Side-chain replacements in a nanobody against a Tessaracoccus LuxR-type protein

The target, an HTH luxR-type domain-containing protein from Tessaracoccus (possibly a single domain of it): MGQRLARYPGLVVAPNPVAGGVDGALTRRQREVLQALAEGGTMADVARRLVVSTETVRSTAKAAYKRLGAGDRAGALAIARARGLI

The starting nanobody: QVQLQESGGGLVQAGGSLRLSCAASGTISSITTGGWYRQAPGKQREWVAGINRDGKIRYADFVKGRFTISRDNAKNTVFLQMNSLKPEDTAVYYCNRYYWSGDTLISPWGKGTQVTVSS

Predicted complex (target, then binder):
């Protein structure tokens, strides 16, 4: 009766993420804004698509950038895509 | 998968009315926004109207009270009532909606429905 648990390489990697265990849990609002930004257009265009004010898009985007450790839109989108957040 | 289907387009005389529908099918855990866009031949796609999860509504300036956006959440459908149609409203009308399906954000476009307004 051999019930030995085998450790898989993927399981060992999961407890120690190389990316520094970043808080990848953006809010749903932040993910919606990043997804809309990824589809293109200005902050005003995104605001129209999401039916919110342009200032709401800007403030939500800034909060998302901070959570991702990004300094600008291009950096934030690159990080979000790499982490599957968008 | 969420799929969008626009319907309700057609040929109408100036001054007439049409009601467009954008029905969504598939598994949807929450609805966020719905929007209508149009594209005339040789022109860029332009935003027409939108409605968000809270029911806030906005229209492009050219609408000038002629169009009304609405929705039926039970049927996952967004509508555009178009009154007082003008020849310059002739275009393919597209819907785009944002949905959450579980933890997956989906932002599909429909295939469009033709609206033709004759003099």

The site comprised target R28, R29, R31, E32, Q35, A36, E39, R48, R49 and L50 in helices, plus V51 and V52 in a loop. All structures and outcomes here were predicted by computer, and none was measured. Numbering is sequential along each chain, without an antibody scheme. Replacements always refer to the binder, and "the template" means the best design at that point, from which each mutant was made.

Swapping in K56R/R58M gave a stronger predicted binder. Both positions lay in CDR2, against target V51. R56 reached target V52 as well, while M58 kept the V51 contact but gave up arginine's hydrogen bond to the V52 backbone. Elsewhere, binder T32 gained a hydrogen bond to target E32, and framework Y37 left target R49. Uncharged methionine plausibly suited the valine surface, but neither replacement was tested alone. This mutant became the template.

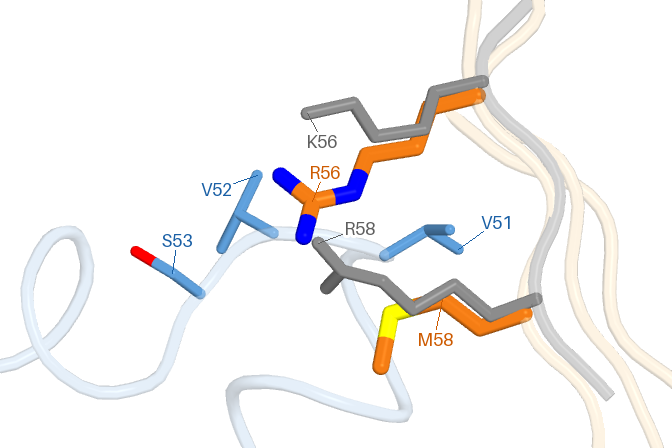
K56R/R58M beside target V51, V52 and S53, with old side chains in gray, new ones in orange and target residues in blue. Dashes in these pictures mark polar contacts in a single prediction; the description keeps to bonds found in a majority of the models.

Relative to the template, Y99F made the nanobody a better predicted binder. This CDR3 position had no consistent contact with the target as either tyrosine or phenylalanine, so the contacts did not explain the gain. The replacement was carried forward.

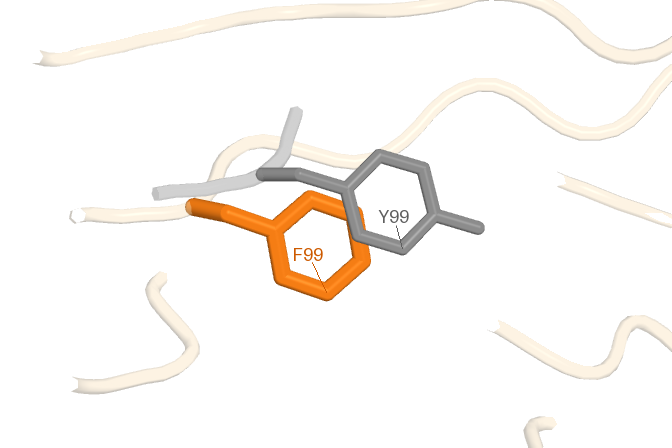
Y99F, with no target residue near enough to draw.

When the binder carried I57N/S107N, its predicted affinity fell. CDR2 position 57 only grazed target V51 before and after, and N107 in CDR3 hydrogen-bonded to target E39 just as serine had. The contacts revealed no cause, and the pair was dropped.

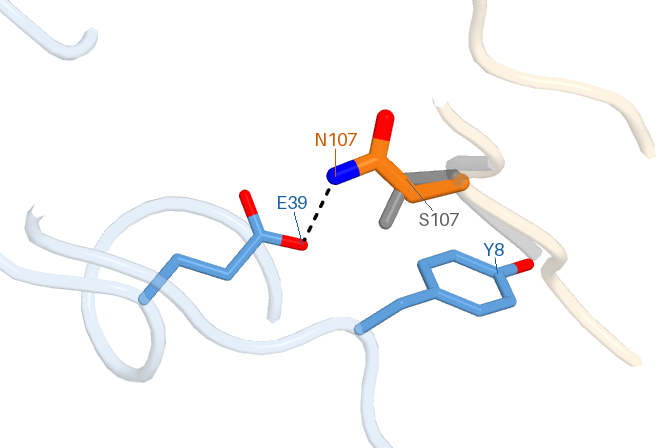
S107N near target Y8 and E39, with the old binder overlaid on the new pose.

With N52I in place, predicted binding was much weaker than for the template. In CDR2, N52 had rested against target V51 and hydrogen-bonded to its backbone. An isoleucine side chain cannot make that bond, which may be why the mutant had no reliable placement on the target.

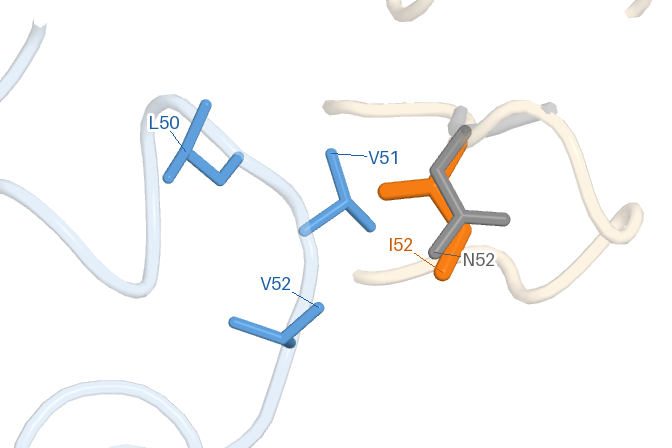
N52I overlaid on the template's pose, beside target L50, V51 and V52.

Swapping in N52E produced a far weaker predicted binder, with no trustworthy pose. Glutamate is polar, but it is longer than asparagine, charged, and normally unable to donate a hydrogen bond. Polarity alone was apparently not enough next to the target V51 backbone, and N52 stayed.

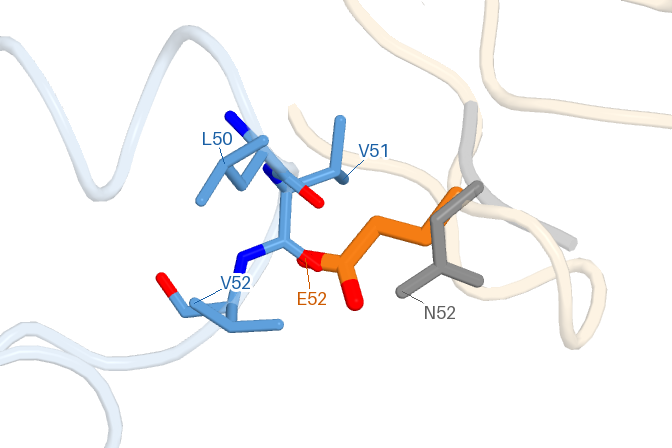
N52E overlaid on the template's pose, beside target L50, V51 and V52.

Compared with the template, W100R made a much poorer binder in the prediction. The CDR3 tryptophan had lain against target R28, R31 and E32, with a hydrogen bond to E32. Arginine formed a salt bridge with E32 but brought its positive charge close to R28, as binder R53 now did too. Binder T32 lost its hold on E32, and G102 lost its backbone hydrogen bond to R28. New contacts from binder T33 to target V51 and from binder Y98 to target R49 did not compensate. A broad, neutral ring probably suited this arginine-lined patch better than another cation.

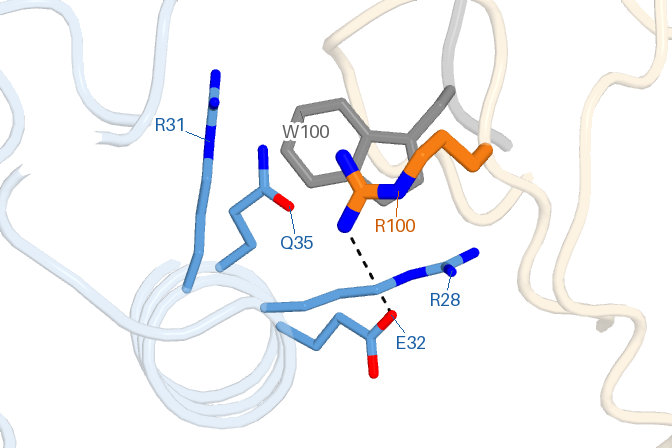
W100R among target R28, R31, E32 and Q35.

Once the binder carried I57F, its expected affinity dropped. Phenylalanine merely brushed target V51, as isoleucine had, while neighboring binder R56 lost contact with target V52. The larger ring may have disturbed CDR2 without adding useful packing. Since this position mattered on its own, I57N could also have contributed to the earlier loss.

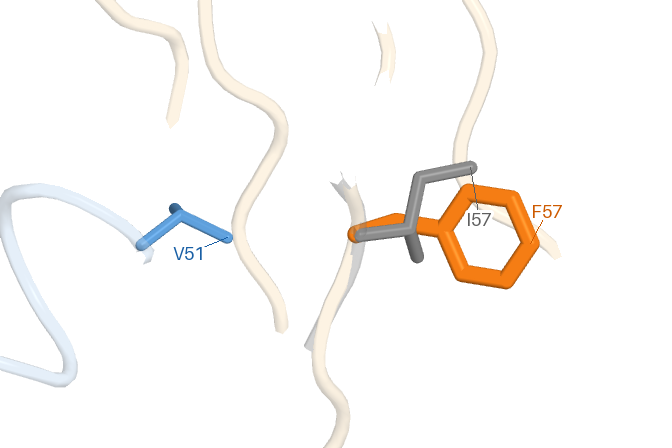
I57F near target V51, with the old binder overlaid on the new pose.

With T32V in place, modelled binding was stronger than for the template. Valine is nearly the same shape as threonine, and it kept this CDR1 position against target E32 while giving up the hydrogen bond. Binder D54 also gained a salt bridge with target R29. The hydroxyl seemed dispensable, perhaps because close packing mattered more here than an extra bond to the glutamate. This mutant became the template, now carrying T32V/K56R/R58M/Y99F.

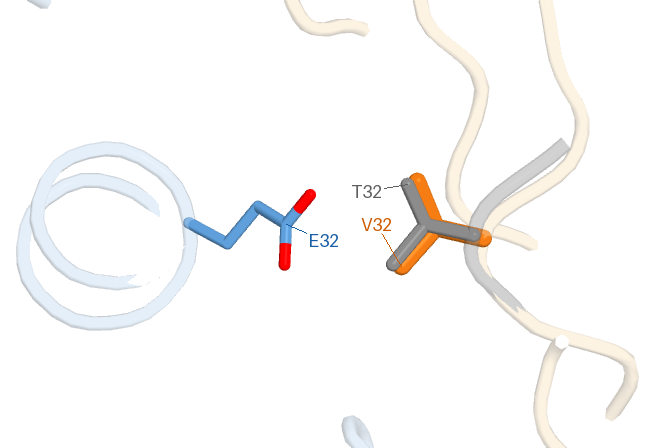
T32V beside target E32.

Swapping in V32N/W100T left a far weaker predicted binder that could not be placed with confidence. Both original side chains had packed against target E32, and W100 had also covered R28 and R31. Threonine is too small to span that surface, which made it a likely cause, though a contribution from V32N could not be excluded.

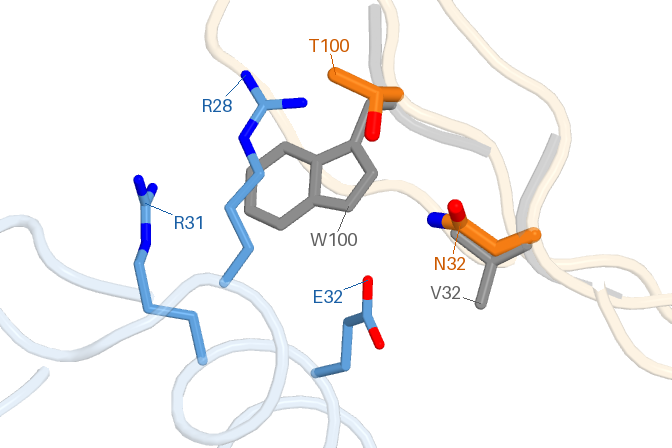
V32N/W100T overlaid on the template's pose, near target R28, R31 and E32.

Against the template, N52V was predicted to be a much poorer binder. No dependable pose emerged. Valine is close to asparagine in size, so excess bulk was an unconvincing explanation for this position. What isoleucine, glutamate and valine all lacked was the amide that had bonded to the target V51 backbone.

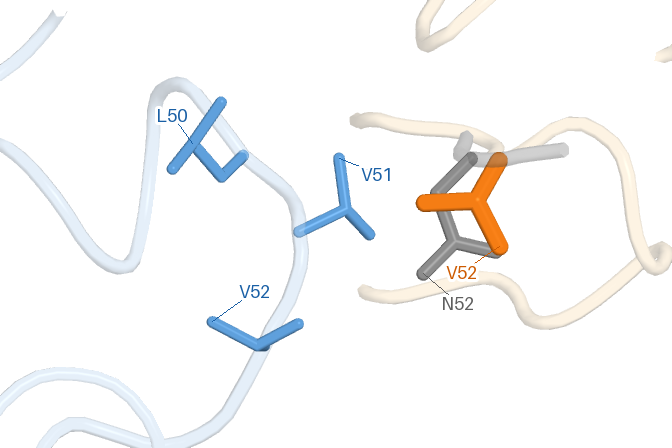
N52V beside target L50, V51 and V52.

When the binder carried G102L, its predicted affinity held steady. This CDR3 residue hydrogen-bonded to target R28 through its backbone, which leucine did equally well. The added side chain found no contact of its own, and the template kept glycine.

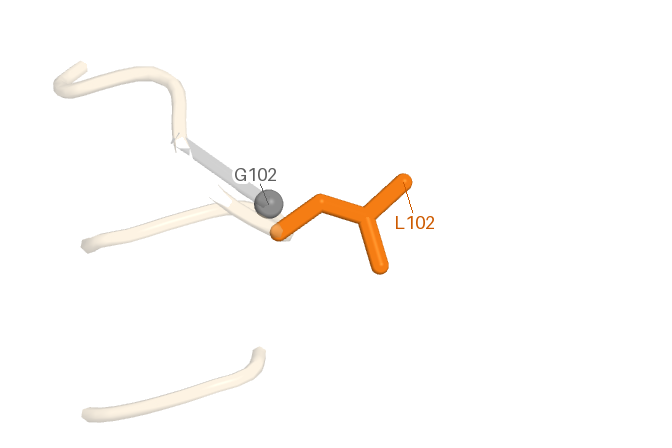
G102L, with no target residue near enough to draw.

With R53Y in place, computed binding was about the same as for the template. In CDR2, R53 had formed a salt bridge with target E32 while sitting near the like charge of target R29. Tyrosine instead packed against R29 and hydrogen-bonded to it, but the E32 bridge disappeared, as did the one from binder D54 to R29. Gains and losses may have cancelled, and the replacement was not kept.

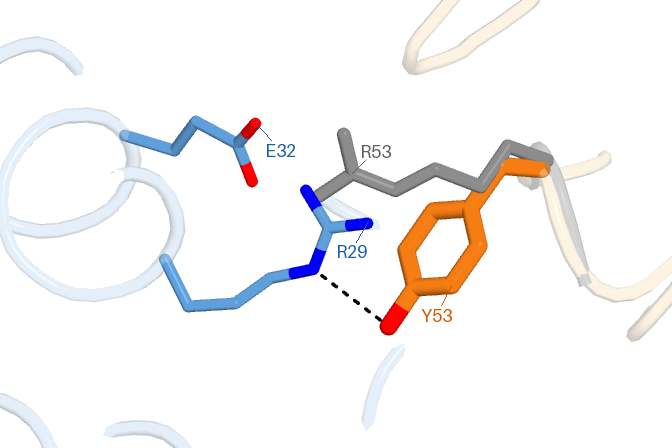
R53Y near target R29 and E32.

Swapping in R53V/Y98H gave a weaker predicted binder. V53 made no lasting contact, giving up both the bridge to target E32 and the proximity to R29. In CDR3, Y98 had packed against target A36, E39 and L50 and hydrogen-bonded to E39, whereas the shorter histidine rested only on R49. Either change could have accounted for the decline.

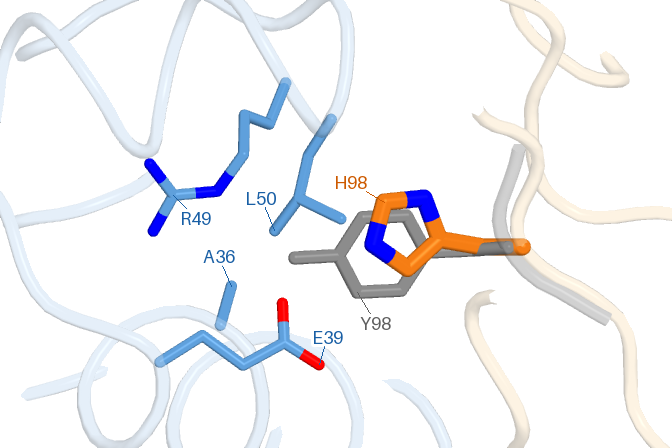
Y98H among target A36, E39, R49 and L50.

Relative to the template, R53Y/M58T made a far poorer predicted binder. There was no credible pose to inspect. Because R53Y alone had been neutral, suspicion fell on M58T, either by itself or in this combination. Short, polar threonine probably could not replace methionine's packing against target V51.

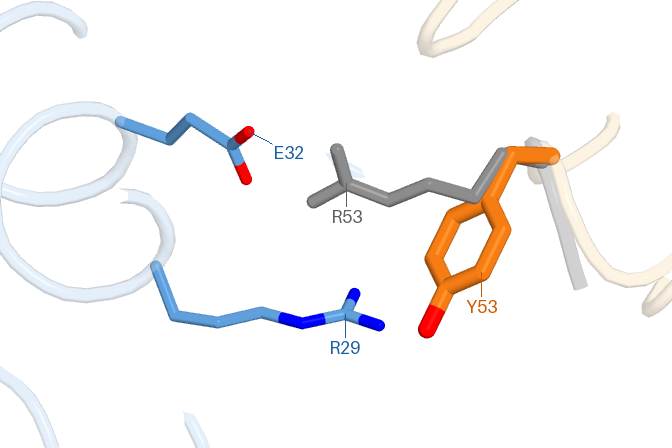
R53Y overlaid on the template's pose, near target R29 and E32.

Once the binder carried G50Q/W100Y, its expected affinity fell sharply. The mutant's position on the target was too uncertain to read contacts from. G50 in CDR2 had only skimmed target V51, and glutamine might have crowded that spot. Tyrosine is aromatic but might not have reproduced tryptophan's coverage of target R28, R31 and E32. The two effects could not be separated.

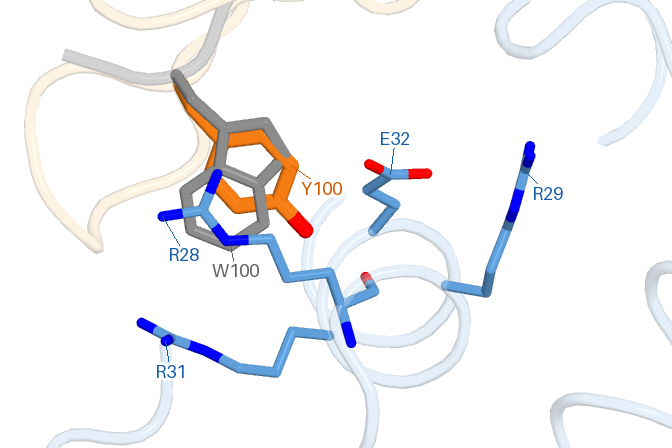
W100Y overlaid on the template's pose, near target R28, R29, R31 and E32.

With T33S/Y98E in place, predicted binding was far weaker than for the template. The complex had no well-defined arrangement. Both T33 in CDR1 and Y98 had packed against target L50. Serine removed a methyl group, while glutamate removed the ring and put a negative charge where tyrosine had bonded to target E39. Repulsion was a plausible cause, though neither replacement was isolated.

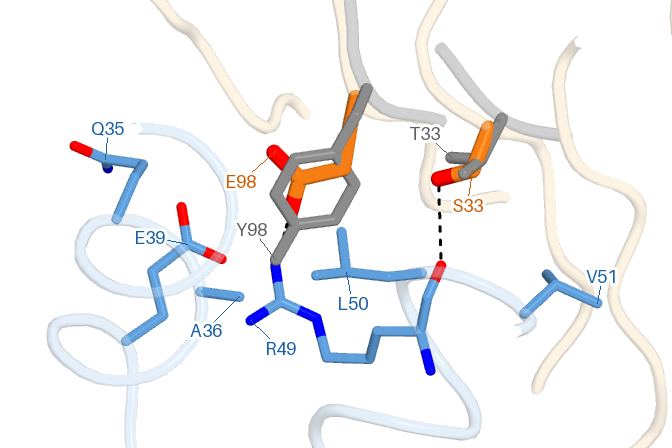
T33S/Y98E near target A36, E39, R49 and L50.

Swapping in S30I/D103E left predicted binding much like the template's. In CDR1, I30 packed against target R28, which serine had hardly reached. In CDR3, E103 kept the backbone hydrogen bond to target R31 but lost aspartate's salt bridges with R28 and R31, and binder G102 lost its bond to R28. The new packing may have offset those losses. Neither replacement was retained.

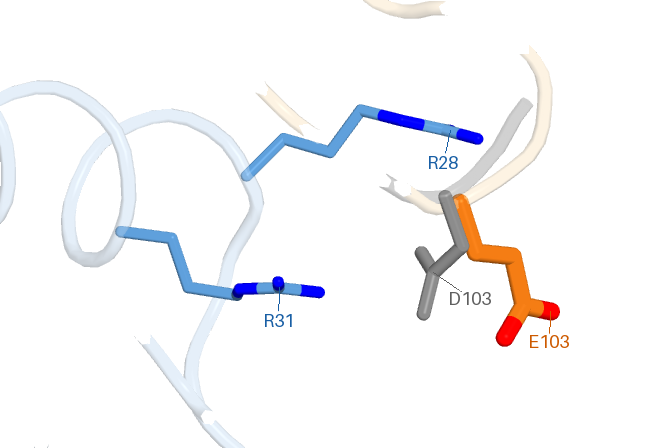
D103E near target R28 and R31.

Compared with the template, Y98H/G102Y made a poorer binder in the model. Y102 preserved the backbone hydrogen bond to target R28, as leucine had. H98 made only glancing contact with target E39 and R49, losing tyrosine's packing and hydrogen bond. With both Y98H mutants ranking lower and position 102 having tolerated leucine, histidine was the likelier cause.

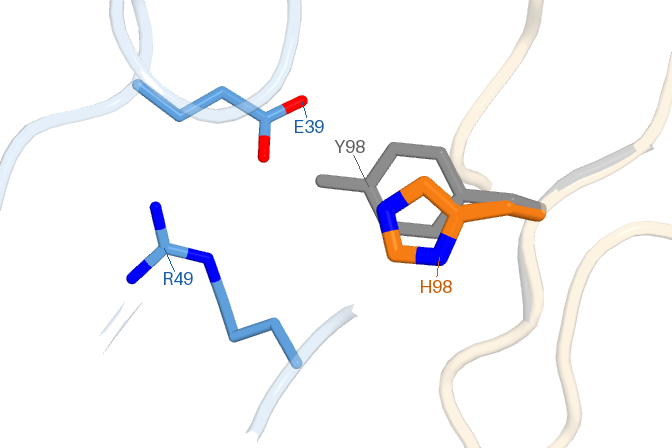
Y98H near target E39 and R49, with the old binder overlaid on the new pose.

When the binder carried D54V, its predicted affinity stayed level. Valine gave up this CDR2 residue's salt bridge with target R29 and made no regular contact in return. The bridge therefore seemed to add little, and was unlikely to explain the gain from T32V by itself. The template was unchanged.

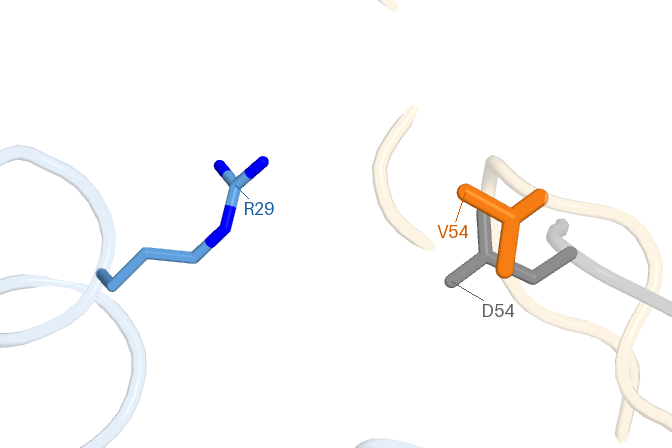
D54V near target R29.

The best design overall was T32V/K56R/R58M/Y99F. It was predicted to bind far better than the starting nanobody, with moderate confidence in the modelled interface.

Its sequence: QVQLQESGGGLVQAGGSLRLSCAASGTISSIVTGGWYRQAPGKQREWVAGINRDGRIMYADFVKGRFTISRDNAKNTVFLQMNSLKPEDTAVYYCNRYFWSGDTLISPWGKGTQVTVSS

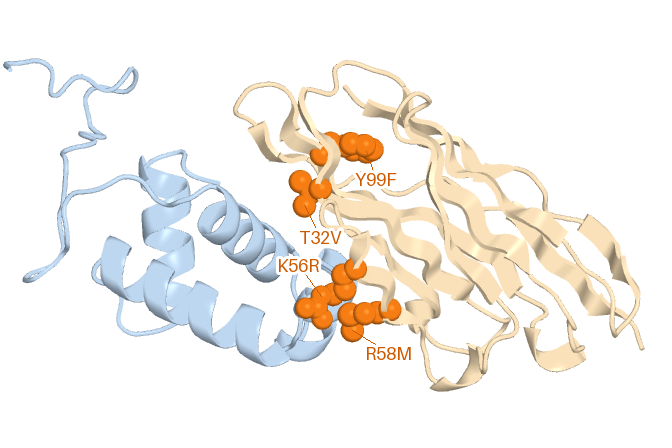
The final complex, with the target in pale blue, the binder in pale orange and side chains that differ from the start as orange spheres.

For this target, the predictions favored a small amide at binder position 52 to bond with the target V51 backbone, and tryptophan at 100 to cover target R28, R31 and E32. Tyrosine at 98, spanning target A36, E39 and L50, also looked important, although it was only changed in pairs. Around these, they favored valine at 32 against target E32, and R56 with M58 against the target's valine loop. Phenylalanine at 99 and isoleucine at 57 were preferred despite little or no direct contact.

Binder positions 53, 54 and 102 each tolerated a replacement without improving, and salt bridges were a poor guide to predicted affinity. The predictions argued against aliphatic or acidic side chains at 52, a positive charge at 100 and a bulky ring at 57. Less directly, they discouraged shortening the side chains at 58, 98 and 100, or placing an acid opposite target E39.